# Designing an antibody Fv against a DUF304 protein

A tyrosine at the start of a helix is the landmark of this site on a DUF304 domain-containing protein from Ignavibacteriota. The binder is an antibody Fv. All structures and outcomes here are computational predictions, not experimental measurements.

Target, possibly one domain of the full protein: MGKFSINIDNINSPKRKKYWIVNSVLGLVWTANGITNLIRNSEPDFFSYFYLIVGPLLIITSINQRNVEKSYHISYDDDFVKARTSFFKKVEIQWKDIKKIVIKNLVIEIITSNKKEEIKLDLLPYIYVKEVKSKFIEAAKLKNVEINE

Starting Fv: VH: DVQLQESGPSLVKPSQTLSLTCSVTGDSFSYEDWSWIRKFPGNRLEYMGFVDDQGNGHYNPSLKSRISITRDTSKNQYYLDLNSVTTEDTATYYCANIHFTYWGQGTLVTVSA VL: DIVLTQSPATLSVTPGNSVSLSCRASQSIGKALHWYQQKSHESPRLLIKYATTRLSGIPSRFSGSGSGTDFTLSINSVETEDFGMYFCQQVITLNLTFGGGTKLEIK

Here is the predicted structure of the unmutated complex.
Amino acid sequence: MGKFSINIDNINSPKRKKYWIVNSVLGLVWTANGITNLIRNSEPDFFSYFYLIVGPLLIITSINQRNVEKSYHISYDDDFVKARTSFFKKVEIQWKDIKKIVIKNLVIEIITSNKKEEIKLDLLPYIYVKEVKSKFIEAAKLKNVEINE
Amino acid sequence: DVQLQESGPSLVKPSQTLSLTCSVTGDSFSYEDWSWIRKFPGNRLEYMGFVDDQGNGHYNPSLKSRISITRDTSKNQYYLDLNSVTTEDTATYYCANIHFTYWGQGTLVTVSA
Amino acid sequence: DIVLTQSPATLSVTPGNSVSLSCRASQSIGKALHWYQQKSHESPRLLIKYATTRLSGIPSRFSGSGSGTDFTLSINSVETEDFGMYFCQQVITLNLTFGGGTKLEIK
Repeated sequence: MGKFSINIDNINSPKRKKYWIVNSVLGLVWTANGITNLIRNSEPDFFSYFYLIVGPLLIITSINQRNVEKSYHISYDDDFVKARTSFFKKVEIQWKDIKKIVIKNLVIEIITSNKKEEIKLDLLPYIYVKEVKSKFIEAAKLKNVEINE
Repeated sequence: DVQLQESGPSLVKPSQTLSLTCSVTGDSFSYEDWSWIRKFPGNRLEYMGFVDDQGNGHYNPSLKSRISITRDTSKNQYYLDLNSVTTEDTATYYCANIHFTYWGQGTLVTVSA
Repeated sequence: DIVLTQSPATLSVTPGNSVSLSCRASQSIGKALHWYQQKSHESPRLLIKYATTRLSGIPSRFSGSGSGTDFTLSINSVETEDFGMYFCQQVITLNLTFGGGTKLEIK
């Protein structure tokens, strides 16, 4: 069984949402408003300090979100299934530990003895979704892993 | 291995419905989506659409009012219906899977009075 | 609609020489481009998927490159069996589209 890997950041999908860009722009605007209010007002109000705190926080979190989103991928090799398709979770499971794989419309569920992991496909164009499903079905057959649809 | 074969009339009169069947033999079909593609005189290819594994058709907008693609999973057959044909629908019609790794041989359909 | 423009329309080559076929997309499609060969009286044959991945059974003299809007199919040391039509296809949207084709013919 060969390797399979796709990097979601390299795919120019119309389904892909880049929330970190929106948050970066919002953070810059709020920081600028906060600075402007401090310069123009002799007694800055609550909103001036709010923008100065929340604006930079939005920028920092958007940078972190961008860095995590660049690592979004779906892959496997002879030993491991590895994926990151959401901000908070990545999947790293050995083939030997997998009891069952369930193929759903926009999710591949990987079931072990003690947990269920999800590889989300919602960021991929339709043709890529079908490609990933096909590759996992093929791999599961070669690894003698139960697969349901 | 997977084999696809198109079948249907080779001659259709204008204003009639063109109906073709794609018969699929070999391995593993339940998760596949199946496409229809046509090649016009002059070597221009047009993607017509596909039917997904849920039975929903997805069509080229230029054909949307005239086209229907359906499936019969029990027979492993996939159907193209193209309504209100004109001589401009004269082409070689192919079926293929969504990944385009399997193609039928193609069938020439001539639309002529 | 995403328009694919192939150039040249016809490419004459002496067997043994190398050629490059161009496909340009009207907007960025990443690497979502397939290449096909179609010989006379045959069905299209998928050569390269996702711009660069050669299918099993396709000779190593075929290679694909590019991303975004500009893509190239290269044939190193053309053989007599390689003559025919070559098409590109975008697969980023459900309204899949083909290029107009390049005819590869003997010089």

Binder residues carry H: or L: for the heavy or light chain, and target residues have no prefix. Numbering is sequential along each chain and follows no antibody scheme.

The landmark tyrosine, Y126, shares its helical stretch with I127, Y128, K130 and E131. Nearby lie the strand residues S5 and I6 and a loop containing N10, I11 and N12. At the start, H:D33 hydrogen-bonds to Y126 and forms a salt bridge with K130, while the framework residue L:K49 pairs with E131. Each variant is built on the baseline, the best design so far, and compared with it.

## 1. H:D52N + L:L55M

H:D52 in CDR-H2 grazes Y126, and L:L55 in CDR-L2 has no lasting contact with the target. The variant ranks level with the baseline, which stays. Asparagine grazes Y126 just as aspartate does, and methionine remains out of contact. The charge at H:52 seems to matter little.

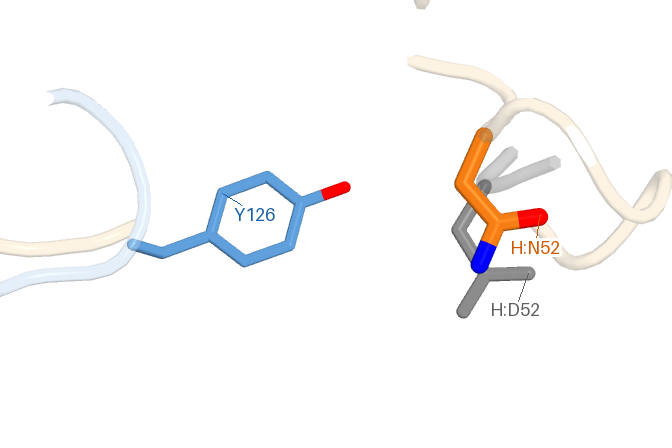
H:D52N beside Y126, with the old side chain in gray, the new one in orange and the target in blue. In every panel, a dashed line is a polar contact in that particular model; the text follows the consensus of the predictions, so the two can differ.

## 2. H:F50V + L:I29F

H:F50 in CDR-H2 rests against Y126, while L:I29 in CDR-L1 only brushes N12. This pair is predicted to diminish binding and is dropped. Valine loses the contact with Y126, and the new phenylalanine still only brushes N12. Although L:L96 gains contact with I127, removing an aromatic partner from Y126 is the likely cost.

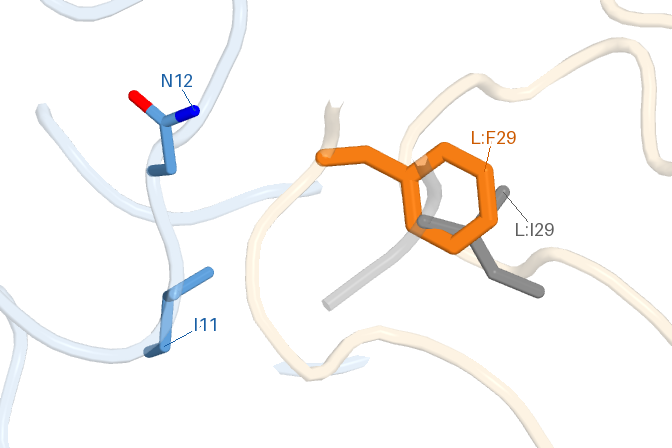
L:I29F near I11 and N12.

## 3. L:K31G + L:I92L

L:K31 in CDR-L1 skims Y128, and L:I92 in CDR-L3 lies against N12 and P125. Together the changes are predicted to boost binding, and both enter the baseline.

L:G31 forms a backbone-to-backbone hydrogen bond with N10, while L:L92 keeps the packing on P125 but not on N12. Glycine's small size and flexibility may let CDR-L1 approach the target loop, though neither change is tested alone.

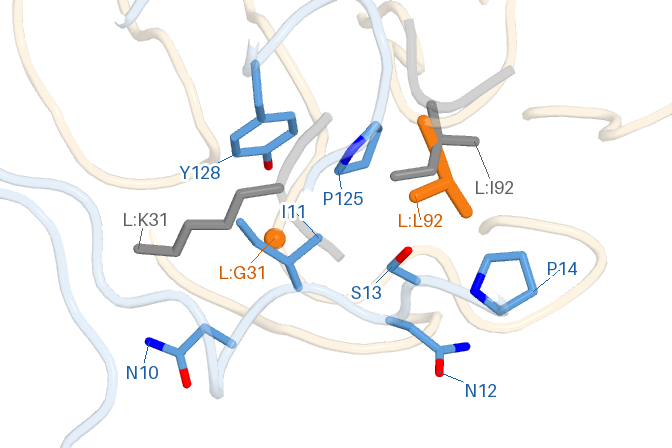
L:I92L + L:K31G with N10, N12, P125 and Y128.

## 4. H:S30H + H:H99E + L:Y50I

H:S30 in CDR-H1 makes no stable contact. H:H99 in CDR-H3 sits against K130 and E131 and hydrogen-bonds to the latter, and L:Y50 in CDR-L2 covers Y128 and E131. The variant ranks far lower and is discarded.

H:H30 remains clear of the target. H:E99 keeps only the packing on E131, placing an acid beside an acid. L:I50 reaches I6, I11 and Y128 but leaves E131. Despite some gains elsewhere, the contacts of H:I98 with I127 and L:A32 with Y128 disappear. Charge repulsion and the missing tyrosine ring could both contribute.

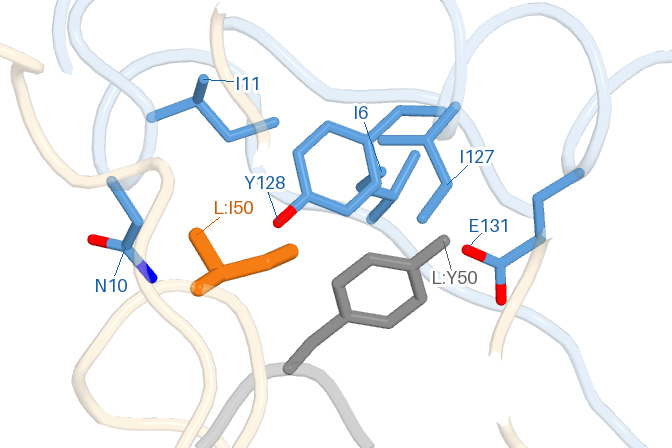
L:Y50I among I6, I11, Y128 and E131.

## 5. H:H99L + L:T53I + L:L55E

H:H99 packs against K130 and hydrogen-bonds to E131, whereas L:T53 and L:L55 in CDR-L2 do not engage the target. The combination is predicted to be helpful and becomes the baseline.

H:L99 gives up the hydrogen bond but still lies against K130 and E131, whose side chains have nonpolar stems that leucine can cover. L:I53 reaches I6, and L:E55 makes no contact. New packing also joins H:I98 to K130, L:K49 to E131 and L:Y50 to I6. This broader nonpolar contact probably outweighs the lost polar links, including those from H:Y31 and H:D53 to K130, but the credit belongs to the set.

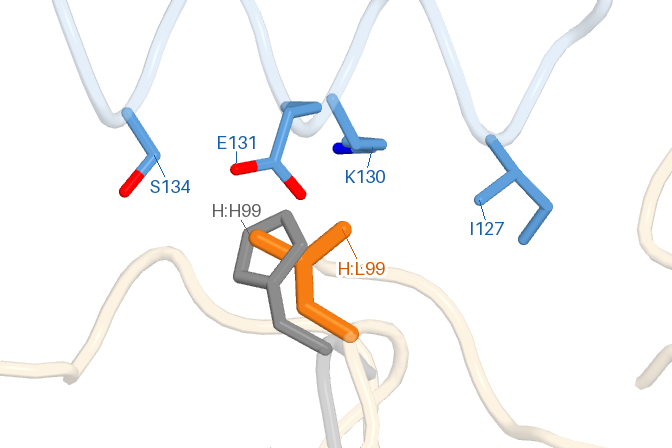
H:H99L beside K130 and E131.

## 6. H:L99V + L:Y50G + L:L94F

H:L99 covers K130 and E131, and L:L94 in CDR-L3 leans on Y126. L:Y50 now spans I6, Y128 and E131, with a hydrogen bond to E131. These changes are predicted to be very harmful, so the baseline stands.

H:V99 and L:F94 keep their predecessors' partners. L:G50 offers only a backbone hydrogen bond to Y128, and L:A32 loses both its packing and its backbone hydrogen bond to that residue. The space left by the tyrosine is the likeliest cause, and restored polar links to K130 do not make up the loss.

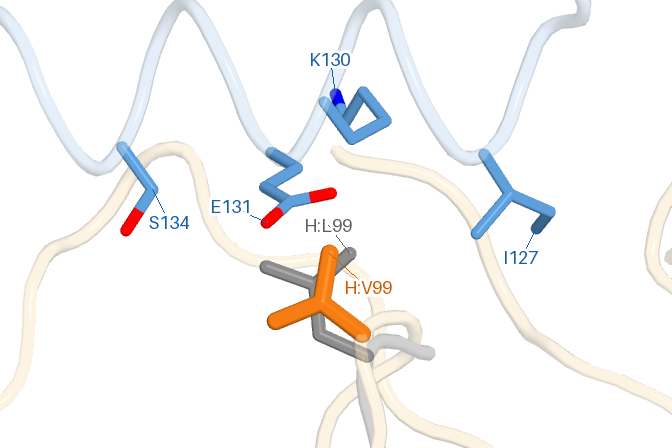
H:L99V beside K130 and E131.

## 7. H:S28G + H:D52N + L:L92I

H:S28 in CDR-H1 is out of contact, and H:D52 grazes Y126. In the current baseline, L:L92 only skims I11, N12 and P125. The changes are predicted to be harmless but bring no gain, and none is kept.

The two new heavy-chain residues behave like the old ones. L:I92 settles against I11, and H:I98 adds contact with Y126. A new contact in a model evidently need not raise the ranking.

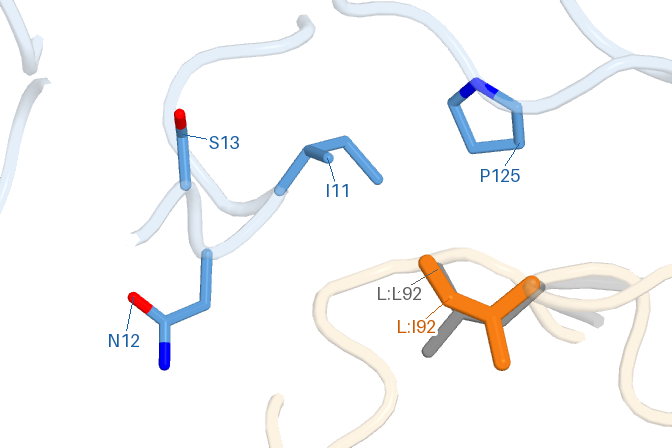
L:L92I near I11, N12 and P125.

## 8. H:D52N + L:L92I + L:L96M

H:D52 and L:L92 touch the target only lightly, and L:L96 in CDR-L3 has no consistent partner. The ranking is essentially unchanged, and so the baseline remains.

H:N52 still grazes Y126, L:M96 reaches I127, and L:I92 now lies against N12 and S13. The shifting partners of L:I92 suggest a loose fit against this loop.

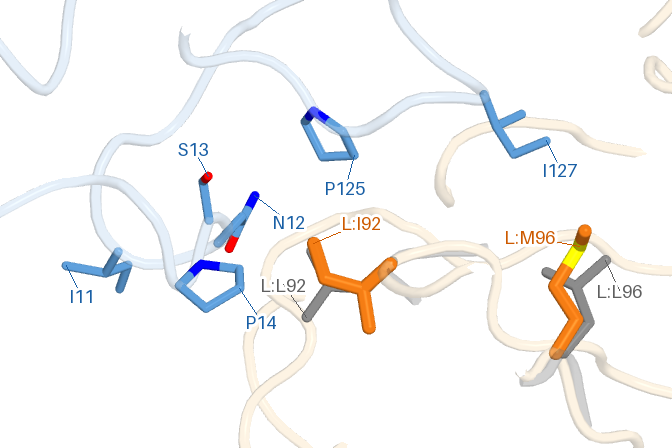
L:L92I + L:L96M with N12, S13 and I127.

## 9. H:T101E + L:L92I + L:L96M

H:T101 in CDR-H3 and L:L96 make no regular contact, while L:L92 skims I11, N12 and P125. This variant ranks neither clearly higher nor lower and is set aside.

L:I92 rests on P125, and L:M96 again meets I127. H:E101 brings a negative charge near E131 without an evident penalty, perhaps because water screens it or the added packing offsets it.

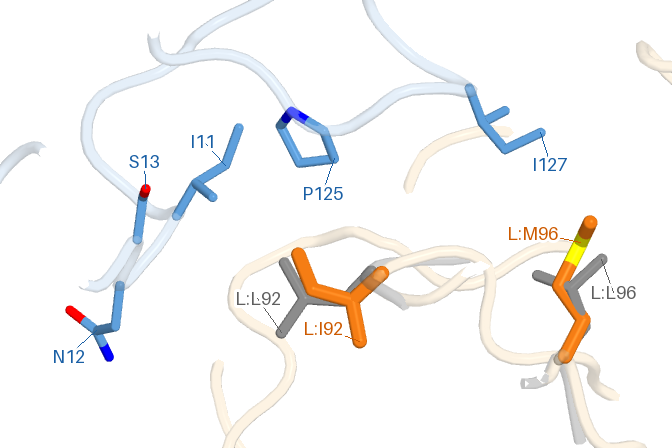
L:L92I + L:L96M with P125 and I127.

## 10. H:F50Y + L:Y50L + L:L94K

H:F50 and L:L94 both press on Y126, and L:Y50 spans I6, Y128 and E131. The trio is predicted to diminish binding sharply and is not kept.

H:Y50 keeps its packing and adds a hydrogen bond to Y126, but H:D33 loses its own bond to that residue. L:K94 falls out of contact. L:L50 touches I11 and Y128 while leaving I6 and E131, and H:I98 comes away from I127 and K130. Both sides of the interface are disturbed, so no one change can be blamed.

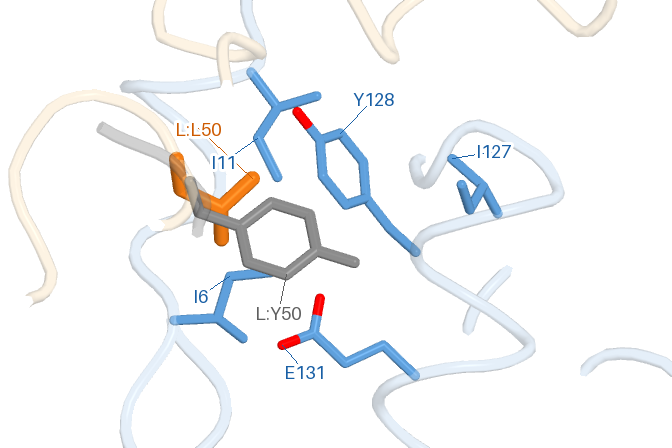
L:Y50L among I6, I11, Y128 and E131.

## 11. H:D52N + H:L99P + L:G31K

H:D52 grazes Y126, and H:L99 covers K130 and E131. L:G31 now only brushes Y128, without a steady bond to N10. The result ranks much lower, leaving the baseline in place.

H:P99 holds E131 but not K130, and its neighbor H:I98 loses I127. L:K31 skims N10 and Y128, while L:Y50 leaves I6. Since H:N52 still grazes Y126 and is tolerated in other variants, suspicion falls on proline constraining CDR-H3, on the returning lysine, or on both.

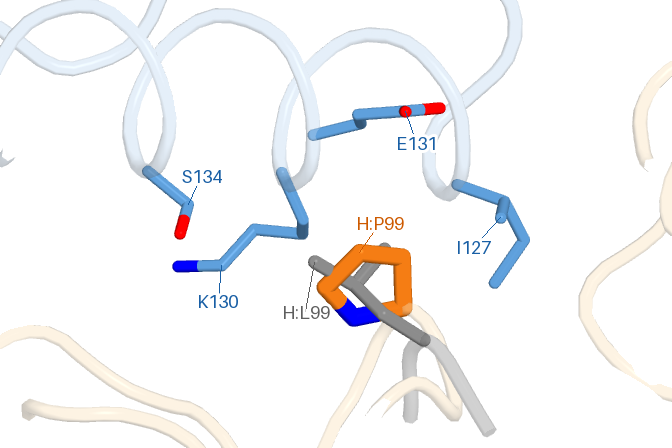
H:L99P near I127, K130 and E131.

## 12. H:D52N + L:L96M

H:D52 sits at the edge of Y126, and L:L96 does not engage the target. Predicted binding hardly moves, and neither change is adopted.

H:N52 keeps the light touch, and L:M96 once more reaches I127 to no clear benefit. Variant 8 differs only by L:L92I and ranks similarly, suggesting that leucine and isoleucine are interchangeable at L:92 in this setting.

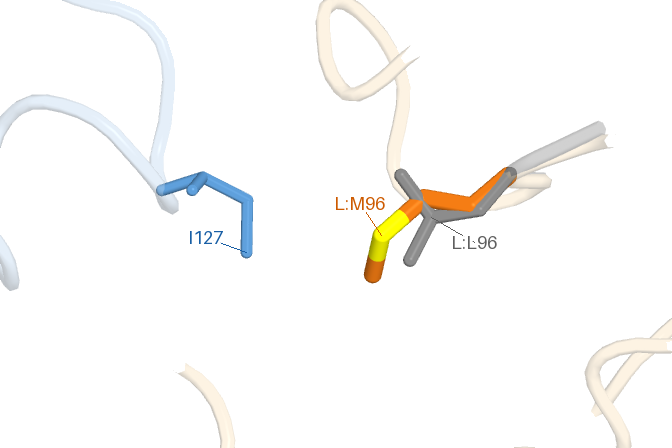
L:L96M beside I127.

## 13. L:Y50W + L:V91T + L:L92S

L:Y50 covers I6, Y128 and E131. In CDR-L3, L:V91 sits against I127 and L:L92 skims I11, N12 and P125. The variant is predicted to be strongly harmful and is dropped.

L:W50 preserves the packing on Y128 and E131 and the hydrogen bond to E131, but trades I6 for I127. L:T91 still meets I127, and L:S92 loses contact. L:A32 lets go of Y128, while CDR-H1 gains polar links to K141 and E149. The larger ring may shift the Fv, although the more polar CDR-L3 could also be responsible.

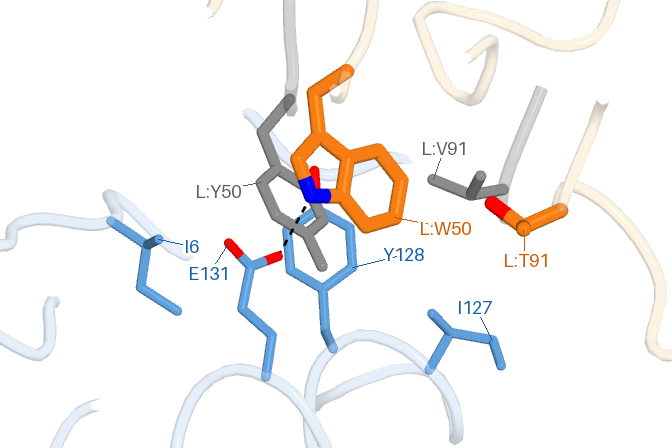
L:Y50W + L:V91T with I6, I127, Y128 and E131.

## 14. L:Y50T + L:L92N + L:L94P

L:Y50 bridges I6, Y128 and E131, L:L92 makes only glancing contacts, and L:L94 leans on Y126. This variant ranks lower and is not carried forward.

L:T50 packs against I11 and Y128 and hydrogen-bonds to Y128, but misses I6 and E131. L:N92 stays peripheral, and L:P94 leaves Y126. L:A32 again loses Y128, and L:K49 loses its packing on E131. Reduced coverage of the helix probably explains the decline, though the contacts do not show why it is milder than in the other L:50 variants.

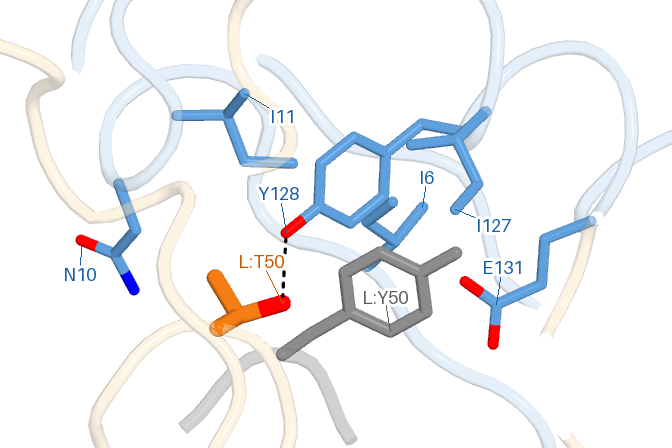
L:Y50T among I6, I11, Y128 and E131.

## 15. H:S28G + L:I53V + L:L92I

H:S28 is clear of the target, L:I53 rests on I6, and L:L92 skims I11, N12 and P125. The changes are predicted to be roughly neutral, and the baseline is retained.

H:G28 makes no contact, and L:I92 brushes I11 and P125. L:V53 gives up I6 and only grazes S5. The contact with I6 thus appears dispensable, which cautions against crediting it alone for the gain in variant 5.

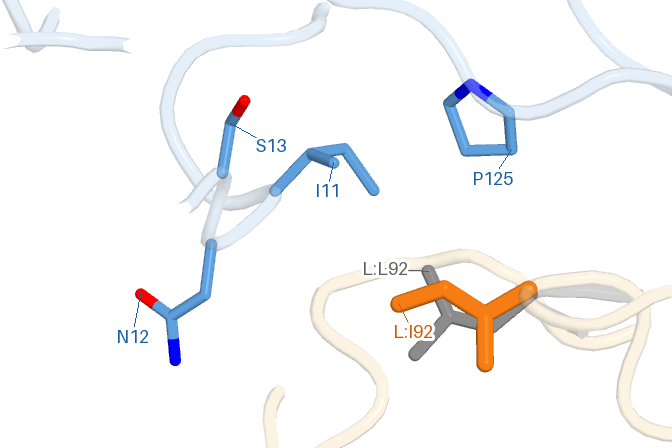
L:L92I near I11 and P125.

## The resulting design

The best design is variant 5, which carries H:H99L + L:K31G + L:T53I + L:L55E + L:I92L relative to the start. It ranks higher than the starting Fv, and its predicted interface has moderate confidence.

Final Fv: VH: DVQLQESGPSLVKPSQTLSLTCSVTGDSFSYEDWSWIRKFPGNRLEYMGFVDDQGNGHYNPSLKSRISITRDTSKNQYYLDLNSVTTEDTATYYCANILFTYWGQGTLVTVSA VL: DIVLTQSPATLSVTPGNSVSLSCRASQSIGGALHWYQQKSHESPRLLIKYATIRESGIPSRFSGSGSGTDFTLSINSVETEDFGMYFCQQVLTLNLTFGGGTKLEIK

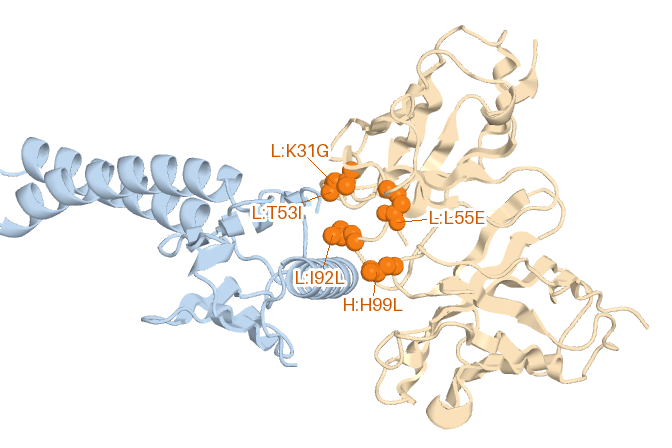
The final complex, with the target in pale blue, the binder in pale orange and the side chains that differ from the start as orange spheres.

## What the predictions favor

The helix from Y126 to E131 carries the interface. Around Y126, the predictions favor an aromatic ring at H:50 and a nonpolar side chain at L:94, with H:D33 bonding to Y126 and pairing with K130. Aliphatic residues at H:98 and L:91 cover I127. Leucine at H:99 suits the stems of K130 and E131, and L:K49 supplies a counter-charge for E131.

The most consistent preference is tyrosine at L:50, which spans I6, Y128 and E131 and hydrogen-bonds to E131. Every variant replacing it ranks lower, although each carries other changes too. Most also break the contact between L:A32 and Y128. Nearby, the favored design has glycine at L:31.

There is more freedom at the edges, with aspartate or asparagine at H:52, isoleucine or valine at L:53, leucine or isoleucine at L:92, and leucine or methionine at L:96. On the evidence of combined changes, the predictions argue against replacing L:Y50, putting glutamate or proline at H:99, and stripping nonpolar cover from Y126.